A protein surface that mixes oily side chains with charged and polar ones poses an awkward chemical problem: a partner must shield the first kind from water without stranding the second. The target here, a winged helix-turn-helix domain-containing protein from Bacillota, presents such a surface to an 87-residue minibinder. All structures and changes in binding described here come from computation, not measurement.

Target sequence: MTLKEFDLLRLLAQNPFRVFTREQLLEKVWGFDYPGDTRTIDVHICSLRRKLENKKGNHNYFIETIRGIGYKFGHKGK

Starting binder: SNMLSRSAIRLILSLLMDSMNDILDEIDEDSELVADIRRVKRAIRRLRRLIDEGASAEVLNSMFDSIFNAALSVMERFERQRRRRQQ

A model of the two together, with the target as the first chain:
């Protein structure tokens, strides 16, 4: 996992069940001056999900997309 | 509850352990990071034991936060060293 992937995971996992917008994640992990767009968040979330799934077995823990809002770290079905 | 479950903590500790081992494999044995990596790995093993022993969610989540922050500090220092070598 890359440093940015771990930064993103830390932010989400240390605030479980809290929904962060893409803009909030971009600012908190990349900073105010980052010139890229919010698609950077989507790419990193995709990579992070795959790495969590590759840890064999528990599909109950995942990063959830809250459509139209952003992402949260949560428990499947809660 | 706004706390991570035992299963979530176990999953993330497994990712942190793999990252610590990957860094340890790439650095010189006399690197300043070796002692910090080994300390993080010991803390991960201790937290795994506390999960198995049924420690409270408050204790588990507090130790998890501390371990994650320590592991991230190691990763940041490692990345700075890599960037200097590539310049």
């Amino acid at each position: 996992m890359t440093l940015k992937e771990f930064d993103l995971l830390r932010l989400l996992a240390q605030n479980p069940f809290r929904v962060f917008t893409r803009e909030q994640l971009l600012e908190k992990v990349w900073g105010f001056d980052y010139p890229g767009d919010t698609r950077t968040i989507d790419v990193h979330i995709c990579s992070l999900r795959r790495k969590l799934e590759n840890k064999k077995g528990n599909h109950n823990y995942f990063i959830e997309t809250i459509r139209g809002i952003g992402y949260k770290f949560g428990h499947k079905g809660k | 509850s706004n706390m991570l479950s035992r299963s979530a903590i176990r999953l993330i500790l497994s990712l942190l352990m793999d990252s610590m081992n990957d860094i340890l494999d790439e650095i010189d044995e006399d690197s300043e990071l070796v002692a910090d990596i080994r300390r993080v790995k010991r803390a991960i093993r201790r937290l795994r034991r506390l999960i198995d022993e049924g420690a409270s969610a408050e204790v588990l989540n507090s130790m998890f936060d501390s371990i994650f922050n320590a592991a991230l500090s190691v990763m940041e220092r490692f990345e700075r060293q890599r960037r200097r070598r590539q310049q």

At the outset, the binder's helix 1 lies against target M1, F6, L9, L52, K55 and F73, while its helix 3 meets target L3, F6, D7, L9, R10 and Q14. Each trial makes one or more replacements in the baseline, the best binder so far.

Trial 1. Assuming the binder acquires M75Y, the complex is predicted to be about as stable as before. In helix 3, M75 rests on target F6. Tyrosine keeps that contact, reaches target T2 and L3, and hydrogen-bonds to the backbone of target M1. Binder L72, however, loses touch with target R10, so gains and losses may cancel. M75 stays.

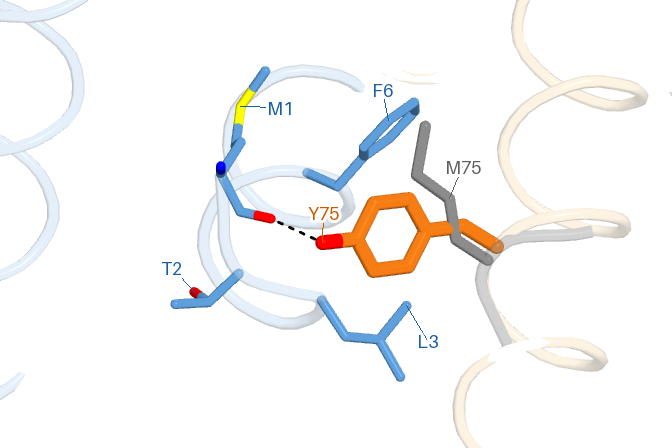
M75Y beside target M1, T2, L3 and F6, with the old side chain in gray, the new one in orange and target residues in blue. These views use one predicted model apiece and draw its polar contacts as dashes; a bond that most other predictions lack is treated as absent in the text.

Trial 2. Against the baseline, L4Q+S5E+D18A+E79N likely loses heavily on binding. The variant cannot be placed on the target with confidence. In the baseline, binder L4 lies against target A13, P16 and F73, D18 forms a salt bridge with target K55, and E79 touches target L3, while S5 has no lasting partner. Making L4 polar could be costly, but no single replacement can be blamed. The set is dropped.

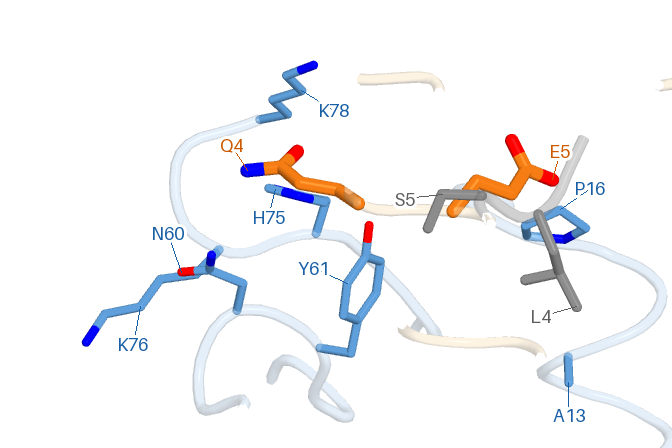
L4Q and S5E, laid onto the earlier pose, near target A13, P16, N60, Y61, H75, K76 and K78.

Trial 3. Engineered into the baseline, L4I is predicted to tighten binding. This loop residue touches target A13, P16 and F73 both before and after, and binder S14 even loses its hydrogen bond to target K55. Isoleucine branches closer to the backbone and may fit this nonpolar patch better, but the contacts alone do not explain the gain. L4I joins the baseline.

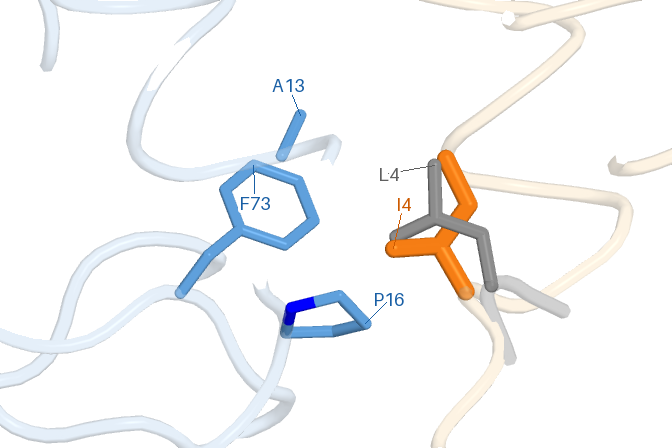
L4I against target A13, P16 and F73.

Trial 4. With L72W, the binder is expected to bind less tightly. In helix 3, L72 sits against target F6, D7 and R10. Tryptophan adds a contact with target L3 and a hydrogen bond to target D7, but leaves target F6, as does binder L15. The bulky ring seems to disturb the packing around that phenylalanine by more than a hydrogen bond can repay. L72 is retained.

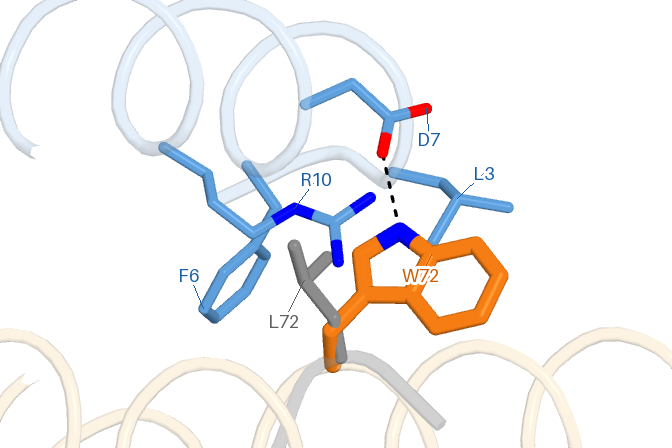
L72W among target L3, F6, D7 and R10.

Trial 5. In the E76R variant, the binder's predicted hold on the target is essentially unchanged. E76, in helix 3, touches target L3 and sits near the like charge of target D7. Arginine keeps the former contact and makes a salt bridge with D7, but brings its positive charge close to target R10. One repulsion may simply replace another, and the baseline stands.

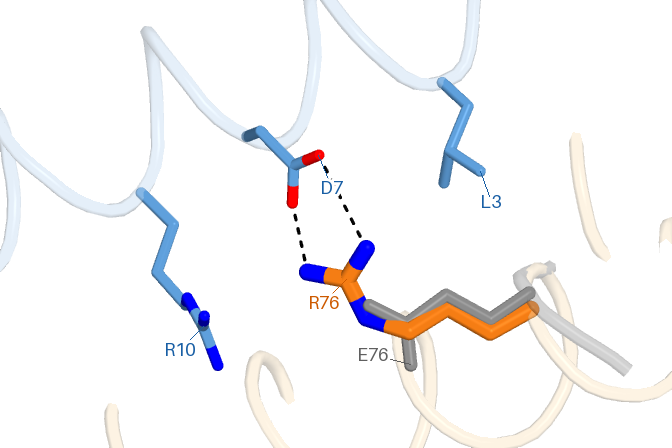
E76R near target L3, D7 and R10.

Trial 6. E76K registers as probably making no difference to predicted affinity. Like arginine, lysine leans on target L3, pairs with target D7 and approaches target R10. In both variants, binder I4 also slips off target A13. Reversing the charge at position 76 apparently brings no net benefit, so E76 stays.

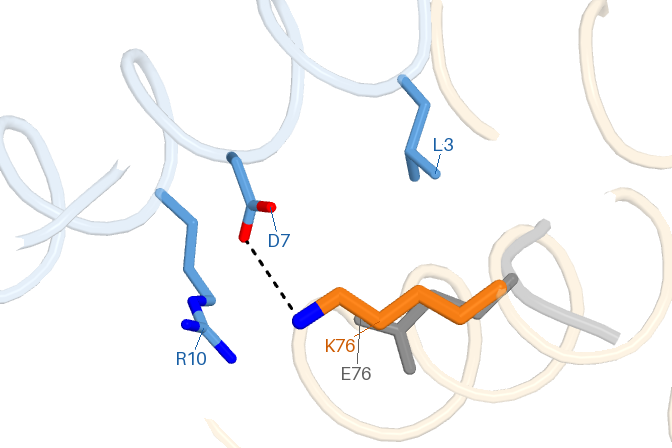
E76K near target L3, D7 and R10.

Trial 7. Should the binder acquire D18E, the modelled complex remains about as stable. D18, in helix 1, forms a salt bridge with target K55, whereas the longer glutamate finds no consistent partner. The bridge therefore seems to contribute little, as is common for ion pairs that water can readily solvate. The baseline keeps D18.

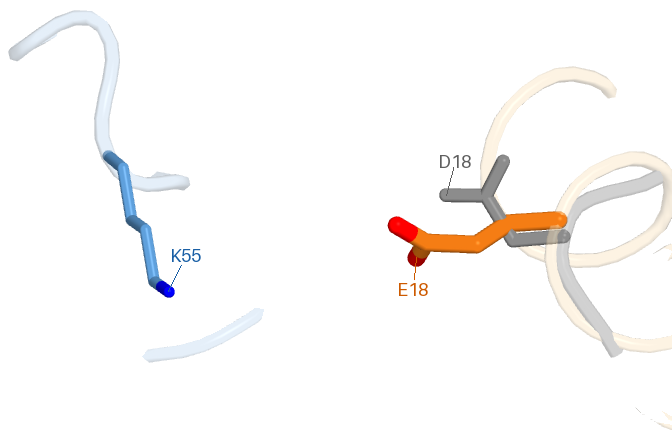
D18E beside target K55.

Trial 8. Compared with the baseline, E76I likely ties on binding. Isoleucine preserves the contact with target L3 and removes the charge near target D7, while binder F64 and D65 pick up contacts with target A13 and Q14, respectively. Negative, positive and neutral side chains all perform alike here, which suggests that charge at position 76 matters little. The replacement is set aside.

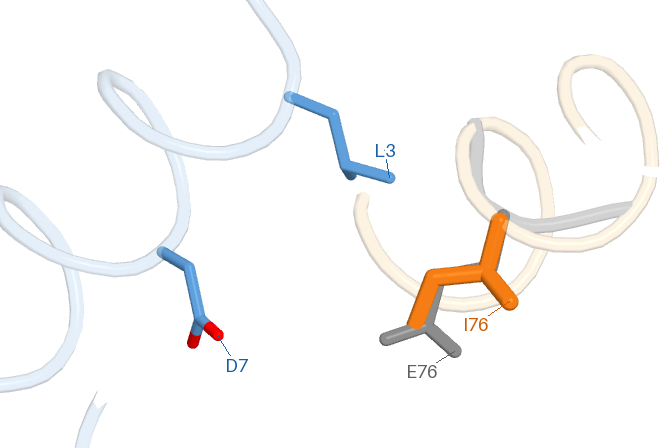
E76I near target L3 and D7.

Trial 9. Built into the baseline, M3F+A8E+F68H+N69K is predicted to loosen binding severely. The binder shifts on the target. In helix 3, H68 hydrogen-bonds to target R10 but gives up the packing of F68 on target F6 and L9, and K69 loses the hydrogen bonds of N69 to target R10 and Q14. In helix 1, E8 puts a charge against the rings of target Y61 and F73, where alanine touched target F62 and F73. Loop position 3 only grazes the target either way. Lost nonpolar packing is a plausible cause, but the effects cannot be separated, and none of the four is kept.

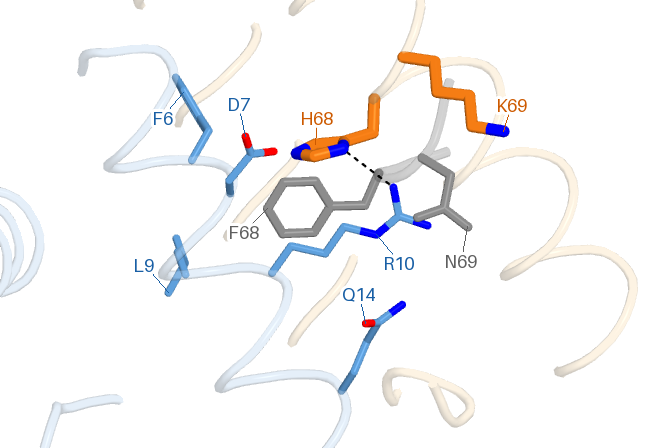
F68H and N69K near target F6, D7, L9, R10 and Q14.

Trial 10. With I12D, the binder is expected to bind far less tightly. No reliable bound arrangement emerges. From helix 1, I12 normally nestles against target L9 and F73. Aspartate there would have to shed water with no positive partner in either residue, which probably explains the loss. I12 stays.

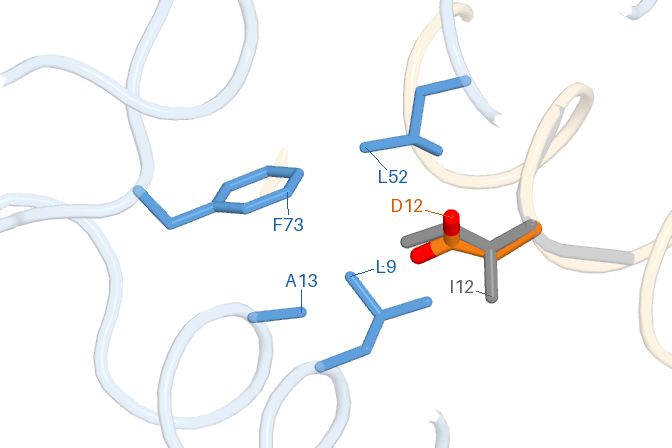
I12D, laid onto the earlier pose, near target L9, A13, L52 and F73.

Trial 11. In the I12G variant, the computed hold on the target is far weaker. Again the binder's placement is uncertain. Glycine brings no charge, but it removes the side chain that covers target L9 and F73 and tends to destabilize helices. Together with the aspartate result, this suggests that position 12 needs nonpolar bulk, and isoleucine remains.

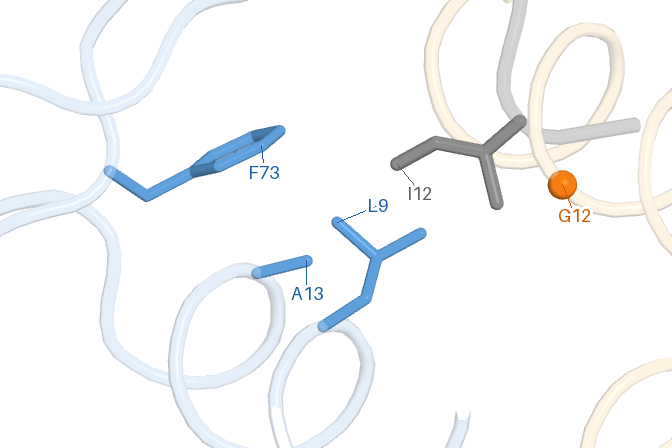
I12G near target L9, A13 and F73.

Trial 12. F68Y registers as a predicted gain in affinity. F68, in helix 3, lies against target F6, L9 and R10. Tyrosine keeps F6 and R10, leaves L9, and adds hydrogen bonds to target D7 and to the backbone of target F6 and D7. The binder also shifts: its S5 and S7 hydrogen-bond to target Y61, and its I4 trades target P16 and F73 for Q14. The added hydroxyl seems to satisfy polar groups while the ring keeps packing, though the new pose may contribute too. F68Y is carried forward.

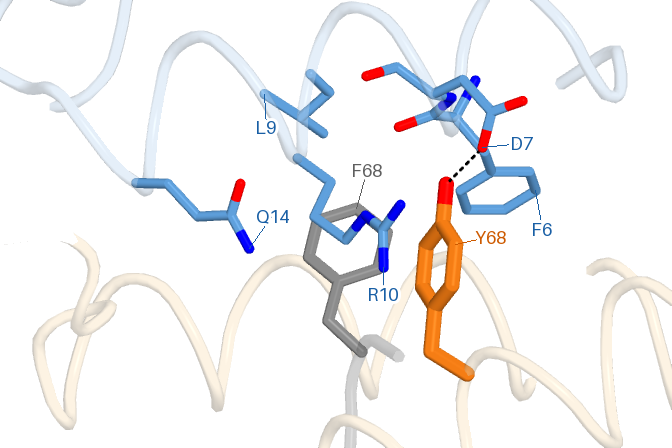
F68Y among target F6, D7, L9, R10 and Q14.

Trial 13. If the binder acquires L16T, the complex is predicted to be much less stable. Threonine still touches target F6 from helix 1, as leucine does, but binder L15 and S19 lose that ring and binder A8 loses target F73. New contacts, including binder A71 on target F6, evidently do not compensate. Smaller, more polar and less suited to a helix, threonine probably supports the surrounding packing poorly. L16 is kept.

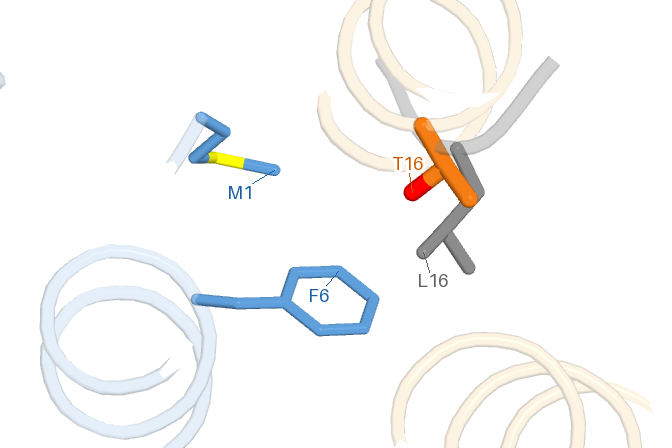
L16T beside target M1 and F6.

Trial 14. Against the baseline, E76Y likely draws level on binding. Both side chains rest on target L3, and the aromatic ring finds no further partner. This fits the view that position 76 is a tolerant spot at the edge of the interface. The baseline does not change.

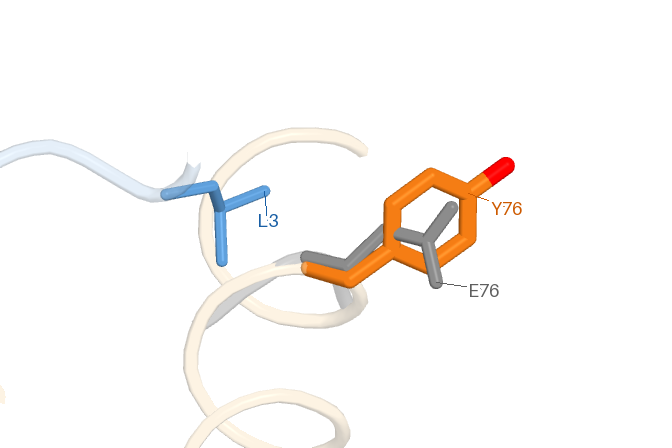
E76Y beside target L3.

Trial 15. Introduced into the baseline, F64E is predicted to loosen binding. In the current pose, F64 of helix 3 packs against target R10. Glutamate might seem a natural partner for arginine, yet it forms no salt bridge and only brushes target Q14. Binder L15 also loses target M1 and F6. The ring appears to offer useful packing that a charge cannot replace, so F64 stays.

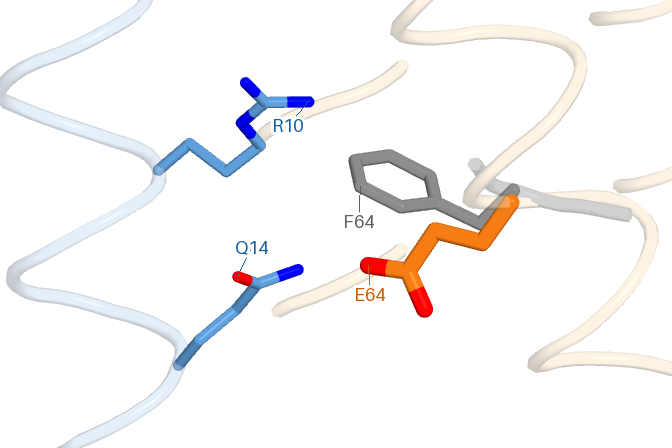
F64E near target R10 and Q14.

Trial 16. With M75A, the binder is expected to bind much less tightly. Methionine now spans target L3 and F6, whereas alanine reaches only F6. Elsewhere, binder L15 leaves target F6, and hydrogen bonds are lost from binder S7 to target Y61 and from binder Y68 to the target D7 backbone. Since tyrosine is tolerated in trial 1, position 75 seems to need a side chain large enough to fill this space. M75 is retained.

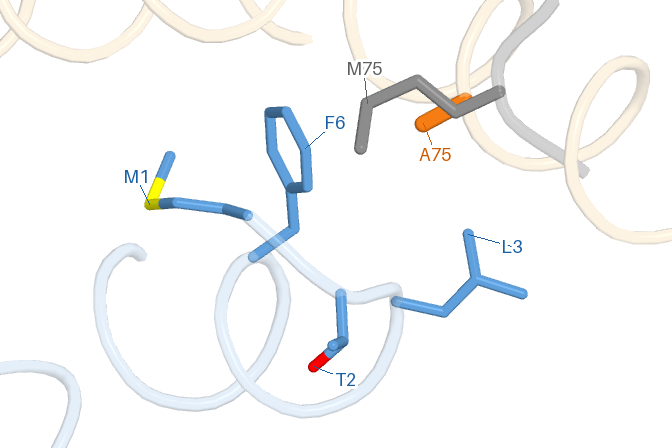
M75A near target M1, T2, L3 and F6.

Trial 17. In the I4L+A8V+S31L+L72M variant, the binder's predicted hold on the target is stronger. Position 4 returns to leucine and still touches target A13 and Q14. V8 puts more nonpolar bulk against target Y61 and F73, although the backbone hydrogen bond from A8 to that tyrosine disappears, as does the bond from binder S5. M72 keeps leucine's contacts with target L3 and F6, and position 31, in helix 2, stays off the interface. A snugger fit is plausible, but the contacts do not single out a cause. All four enter the baseline.

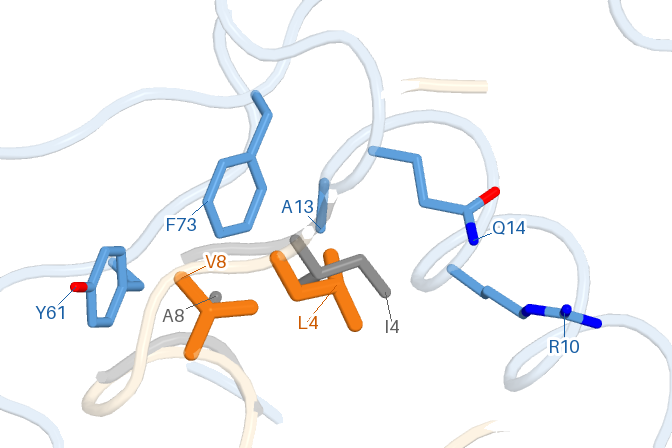
A8V and I4L near target R10, A13, Q14, Y61 and F73.

This variant is the best design overall, confidently placed on the target and predicted to bind far better than the starting binder. With position 4 back at leucine, its net changes are A8V+S31L+F68Y+L72M.

Final binder: SNMLSRSVIRLILSLLMDSMNDILDEIDEDLELVADIRRVKRAIRRLRRLIDEGASAEVLNSMFDSIYNAAMSVMERFERQRRRRQQ

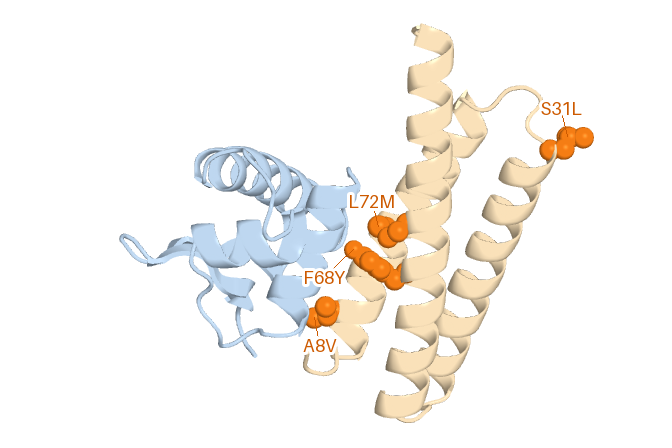
The whole final complex, with the target in pale blue, the binder in pale orange and side chains that differ from the start as orange spheres.

For this target, the predictions favor a binder that surrounds target F6 with nonpolar side chains, supplied here by L15, L16, Y68, M72 and M75. Several variants with weaker predicted binding share the loss of binder L15 from that ring. Position 12 needs nonpolar bulk against target L9, and position 75 needs enough reach to cover target L3 as well as F6. Tyrosine suits position 68, where its ring packs and its hydroxyl can bond around target D7. Phenylalanine is preferred to glutamate at 64, leucine or isoleucine serves at 4, and valine at 8 is compatible with target Y61 and F73.

The predictions weigh against charge or glycine at binder position 12, threonine at 16, alanine at 75 and tryptophan at 72. They show little reward for tuning position 76 or preserving the salt bridge from position 18 to target K55. Polar contacts appear most useful when they come on top of good nonpolar packing.